# A nanobody on the helices and loops of glycoprotein FP21

The surface this nanobody covers on glycoprotein FP21, from *Reticulomyxa filosa*, is a largely hydrophobic patch of helices bordered by lysine-bearing loops. All three of the binder's CDR loops touch it, as does part of the framework. Every structure and outcome here is a model's prediction, not an experimental finding.

Target sequence: MLIVTDPSTTEIPVKKVKGDILALIVDYLKHHDGKVPAEIAKPIRSVKMEKIVEDKWDADFINNMSKKVIFQVILGANYMDVPSLLHLGCAKIATLIKGKSPDEIKQILSDDSDKVETKTDA

Starting nanobody: QVQLQESGGGLVQAGGSLRLSCAASGNISRFLRMGWYRQAPGKEREFVAGILAIFTDYADSVKGRFTISRDNAKNTVYLQMNSLKPEDTAVYYCAALELPDLNAYWGQGTQVTVSS

Numbering runs sequentially along each chain, not by an antibody scheme. Mutations are always in the binder, and each mutant is compared with the parent sequence, the best design so far.

## CDR2 and the flanking loops

The binder carrying L52I and F55L underperforms the parent sequence in predicted binding. In CDR2, Ile52 gains the target's Ala94 but gives up Ile93 and Ile97, while Leu55 loses the target's Lys42 and His87. Both replacements are hydrophobic, so shape and reach seem to matter.

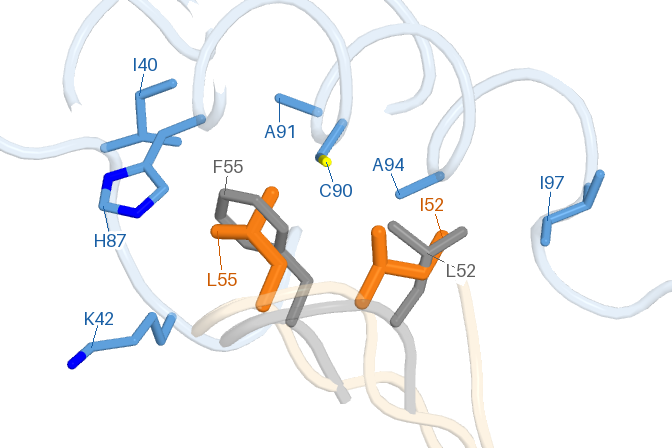
F55L and L52I, with old side chains in gray, new ones in orange, and target residues including His87, Cys90 and Ile97 in blue. Only one of the repeated predictions is pictured each time, with dashes for its possible hydrogen bonds; some don't hold up in repeat predictions, and the text doesn't count them.

The I54E, P100I mutant is expected to bind about as strongly as the parent, which stays. In CDR2, Glu54 forms a salt bridge with the target's Lys42 but stops touching His87, perhaps an even trade. CDR3 position 100 makes little contact either way.

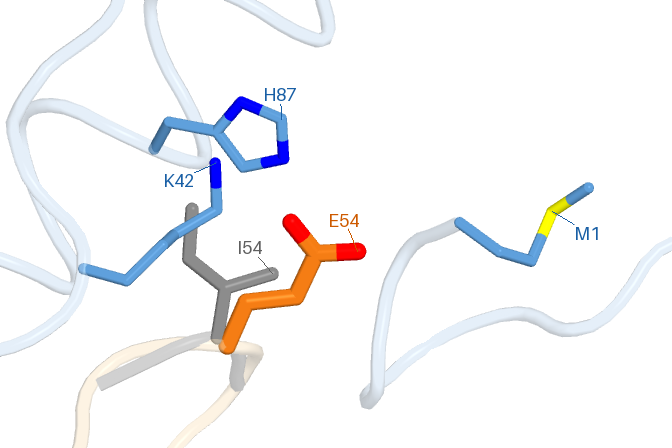
I54E beside target Lys42 and His87.

With L32Q, D57F and L97K, predicted binding falls steeply, and the binder cannot be placed confidently. In the parent, CDR2's Asp57 pairs with the target's Lys98 and hydrogen-bonds to its Gly99 backbone, which a phenylalanine side chain cannot do. CDR3's Leu97 rests on target Pro102 and Ile105, an unlikely home for a charge, while binder Leu32 is peripheral.

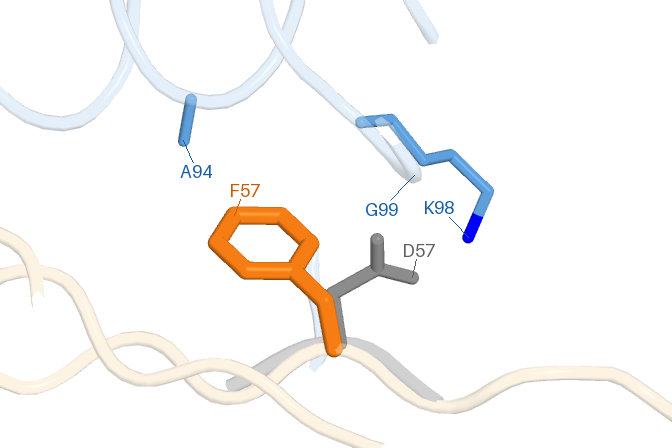
D57F laid onto the parent's pose, near target Lys98 and Gly99.

Introducing F55L and L102M greatly impairs modelled binding. Leu55 loses the target's Lys42, Ile44 and His87, Met102 in CDR3 loses the target's Phe71, and the binder shifts. Loosening CDR2 and CDR3 together may explain the size of the drop.

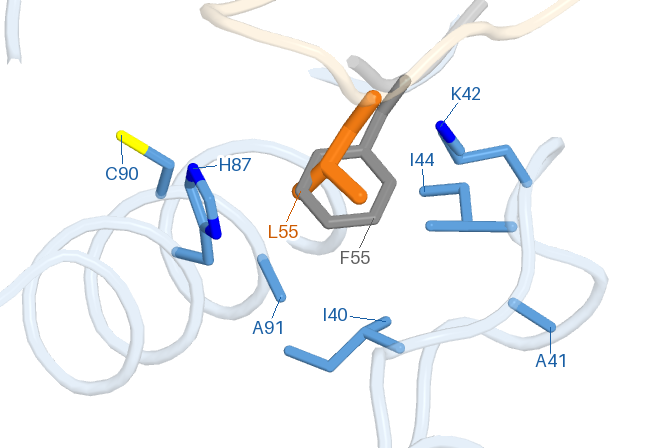
F55L among target Ile40, Lys42, Ile44 and His87.

## CDR1 and its neighbours

A binder with S29G and D101K roughly matches the parent in predicted binding and is not kept. Gly29 in CDR1 adds a backbone hydrogen bond to the target's Leu2, but the binder shifts, parting Ile54 from target Lys42 and Leu97 from target Pro102. These effects may cancel. Position 101 only grazes target Lys106, whichever charge it carries.

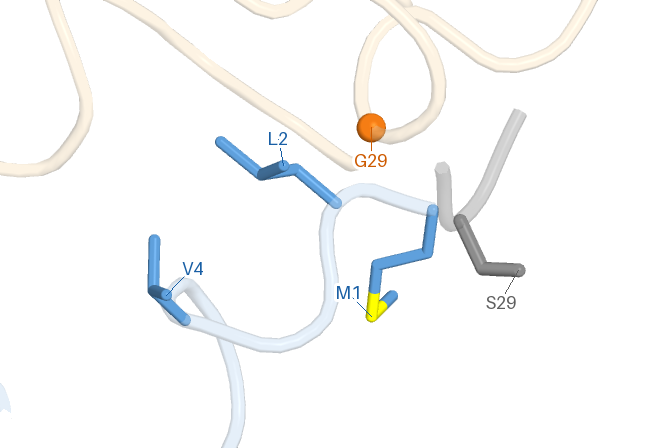
S29G near target Met1, Leu2 and Val4.

The R33M, I54L, L102N mutant is predicted to bind far less strongly, and no reliable complex emerges. The parent's Arg33 lies against target Ile97 and Ile105, its Ile54 against Lys42 and His87, and its Leu102 against Phe71, Lys106 and Leu109. Short, polar asparagine seems a poor substitute on that last patch, though any of the mutations could contribute.

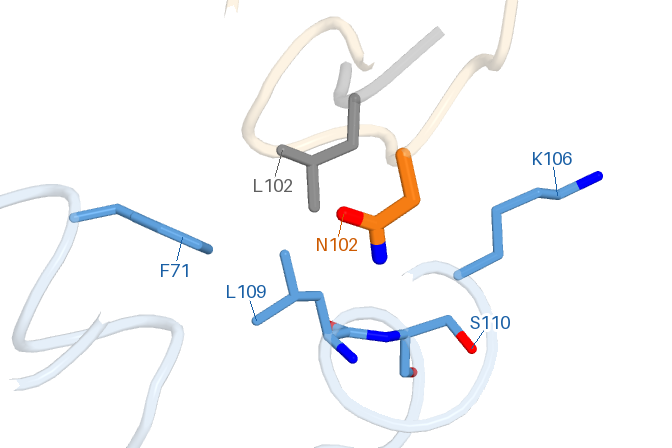
L102N with target Phe71, Lys106 and Leu109.

For R33K, D57R and L99Q, computed binding heads sharply downward, leaving the binder's position uncertain. Arg57 would bring a positive charge to the target's Lys98, plausibly turning attraction into repulsion. The other mutations alter side chains that lay on hydrophobic target residues, including Ile97 and Phe71.

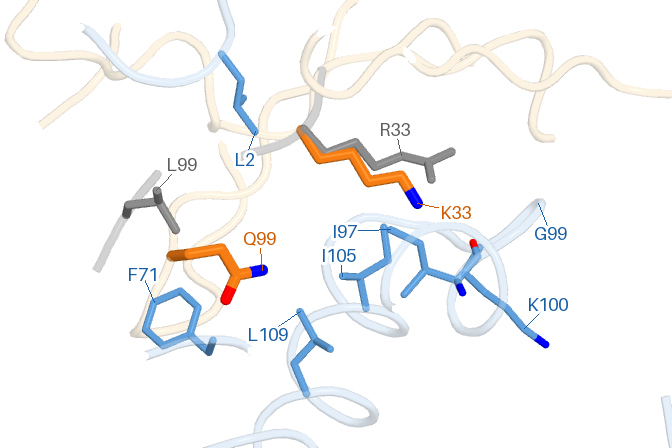
R33K and L99Q laid onto the parent's pose, with target Phe71, Ile97 and Ile105.

Together, L32Y and L52E severely weaken predicted binding. Tyr32 finds new contacts with the target's Phe71, Cys90 and Ile93, but Glu52 lets go of target Ile93 and Ile97, and the binder moves. The cost of burying a carboxylate on this hydrophobic helix probably outweighs anything the ring adds.

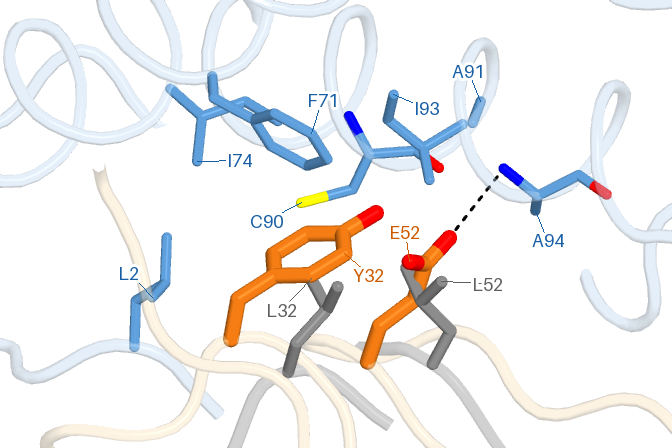
L52E and L32Y near target Phe71, Cys90 and Ile93.

The binder carrying R33Y and D101E outperforms the parent in predicted binding and becomes the new parent sequence. Tyr33 touches the target's Ile97 and Ile105, just as arginine did, while Glu101 makes no lasting contact. An uncharged ring may suit those isoleucines better, but the contacts alone do not explain the gain.

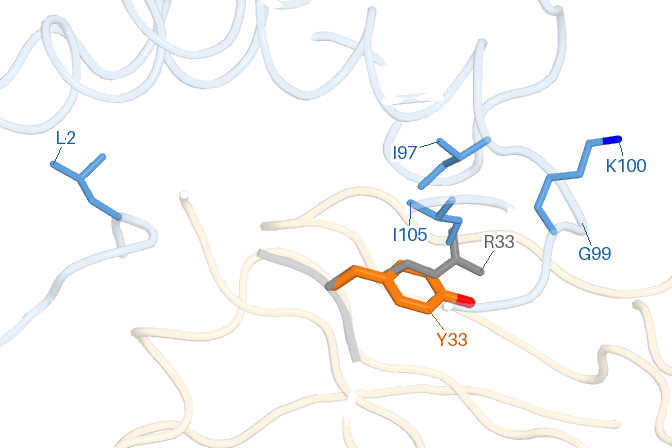
R33Y beside target Ile97 and Ile105.

## CDR2 between the target's helix and loops

The F55L, L99M mutant is expected to bind less strongly. Leu55 loses the target's Ile40, Lys42 and His87, again suggesting that leucine cannot cover what the ring does. In CDR3, Met99 trades target Phe71 for Leu75. The binder's Ala104 picks up target Pro102, but Tyr33 slips off target Ile97.

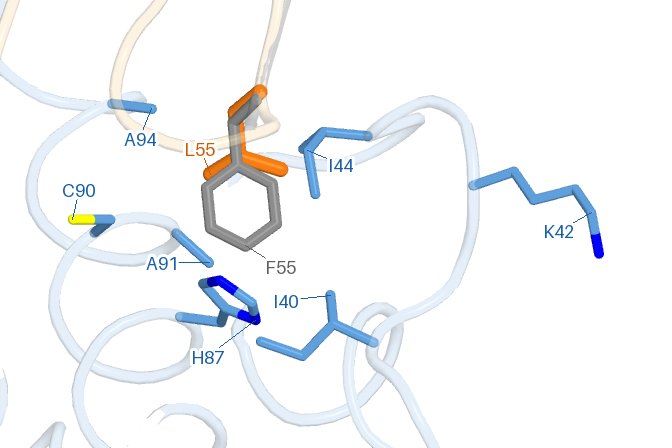
F55L with target Ile40, Ile44, His87 and Cys90.

With F31L, L52Y and I54E, predicted binding moves upward, and all three are carried forward. Tyr52 keeps the target's Cys90, Ile93 and Ile97 and adds Ala94, which binder Phe55 now reaches too. Glu54 hydrogen-bonds to target His87, and Leu31 makes no steady contact. Fuller coverage of the helix is a plausible cause, although no mutation is tested alone.

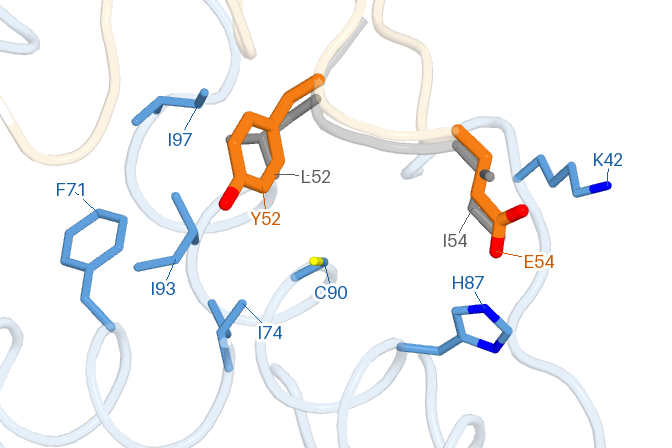
L52Y and I54E with target Lys42, His87, Ile93 and Ile97.

Adding D57E and P100A badly impairs computed binding, and the model finds no dependable arrangement. The parent's Pro100 only brushes target Phe71, whereas Asp57 engages target Lys98 and Gly99. Glutamate keeps the charge but may be too long, and removing proline could also loosen CDR3.

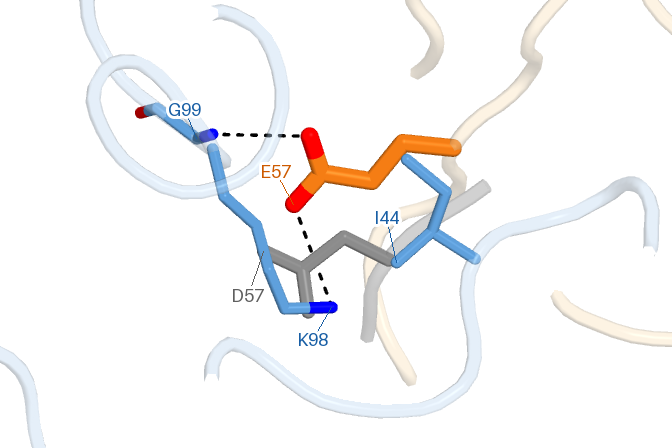
D57E near target Ile44, Lys98 and Gly99.

A binder with D57E and L102Q falls far short of the parent in predicted binding. Glu57 keeps the hydrogen bond to target Gly99 but loses the salt bridge to Lys98, suggesting that charge alone is insufficient. Gln102 hydrogen-bonds to target Ser110 but gives up hydrophobic contact with Leu109. Either loss could matter.

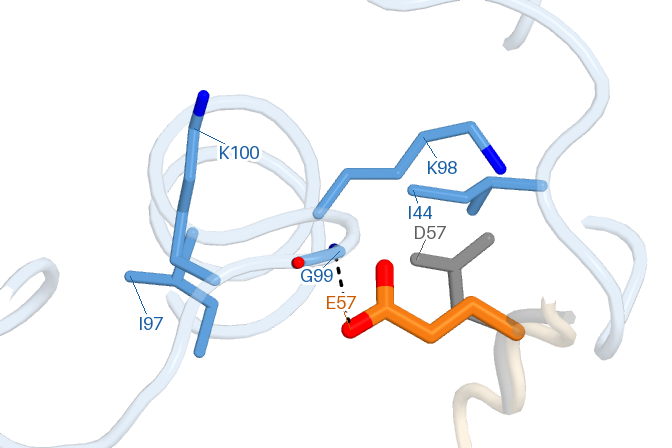
D57E alongside target Lys98, Gly99 and Lys100.

The Y33V, F55W mutant is predicted to bind much more weakly. Small Val33 no longer reaches the target's Ile105. Trp55 retains most of phenylalanine's contacts, but its binder neighbour Thr56 loses backbone hydrogen bonds to target Lys42 and Ile44, and Ala53 leaves target Cys90. The larger ring may be prying CDR2 away.

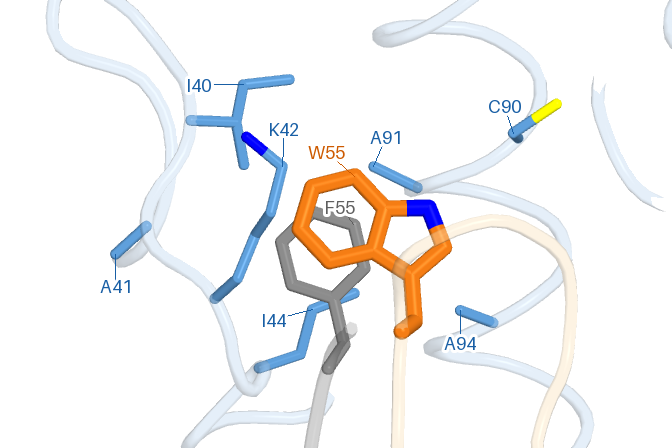
F55W among target Ile40, Lys42, Ile44 and Cys90.

## Around the rim

For E54I and L99R, the direction of predicted binding is upward, and this mutant becomes the parent. The restored Ile54 rests against target His87, giving up the hydrogen bond and the Lys42 contact. Arg99 settles onto target Phe71, which leucine only skimmed in the outgoing parent, and Leu97 gains target Pro102. Arginine can pair favorably with aromatic rings, which may contribute.

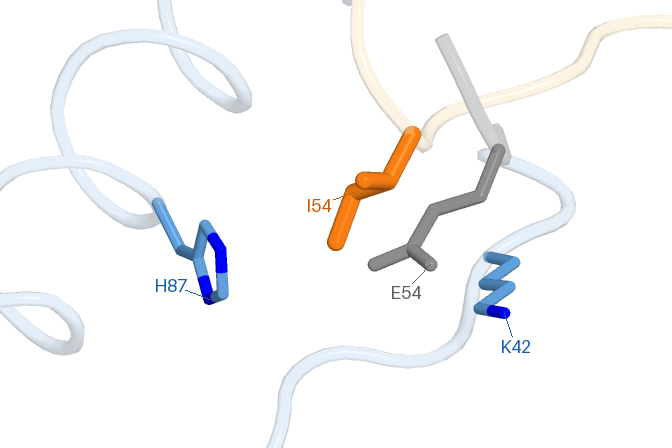
E54I beside target Lys42 and His87.

Introducing R30I and L31F has essentially no effect on modelled binding, so the parent stays. These CDR1 positions lose only faint contacts with the target's Thr9 and Ile3. Binder Arg99 also comes off target Phe71, a reason not to overrate that contact.

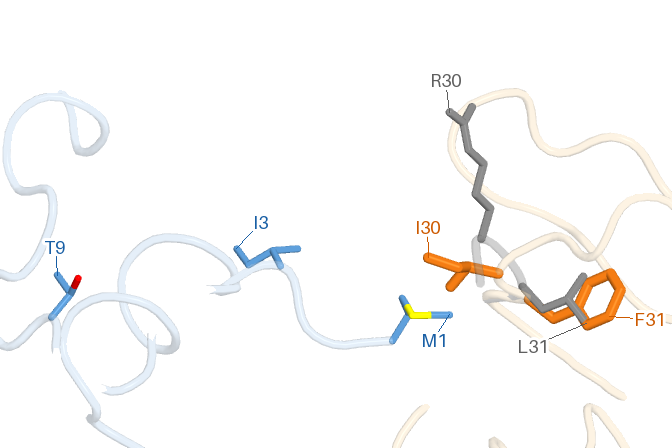
R30I and L31F near target Met1, Ile3 and Thr9.

## The interface as a whole

The best design carries F31L, R33Y, L52Y, L99R and D101E. It is predicted to bind far better than the starting nanobody, with a confidently modelled interface.

Final sequence: QVQLQESGGGLVQAGGSLRLSCAASGNISRLLYMGWYRQAPGKEREFVAGIYAIFTDYADSVKGRFTISRDNAKNTVYLQMNSLKPEDTAVYYCAALERPELNAYWGQGTQVTVSS

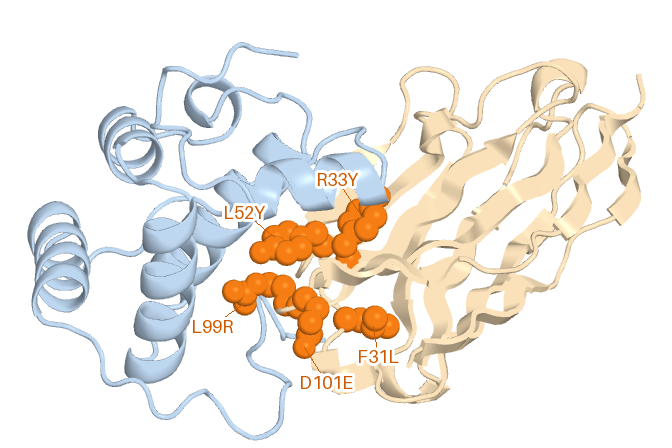
The whole final complex, with the target pale blue, the binder pale orange and the side chains that differ from the start as orange spheres.

Because the mutations always come in groups, preferences at single positions are inferences. The predictions favor aromatic rings on the target's hydrophobic surface: binder Tyr33 against Ile97 and Ile105, binder Tyr52 along the helix from Cys90 to Ile97, and binder Phe55 between that helix and the loop from Ile40 to Ile44.

Around this core, they favor a short acid, Asp57, facing target Lys98 and Gly99, and a Thr56 backbone close enough to pair with target Lys42 and Ile44. In CDR3, they favor Leu97 on target Pro102 and Ile105, and Leu102 on target Leu109. The framework's Tyr37, Phe47 and Trp106 cover target Gly99 through Pro102 but go untested. Binder positions 29 to 31, 54, 99 and 101 appear more tolerant.

The predictions argue against mutants that shrink or enlarge Phe55, replace Asp57 even with glutamate, put a charge or isoleucine at binder position 52, put valine at 33, or give up the leucines at 97 and 102.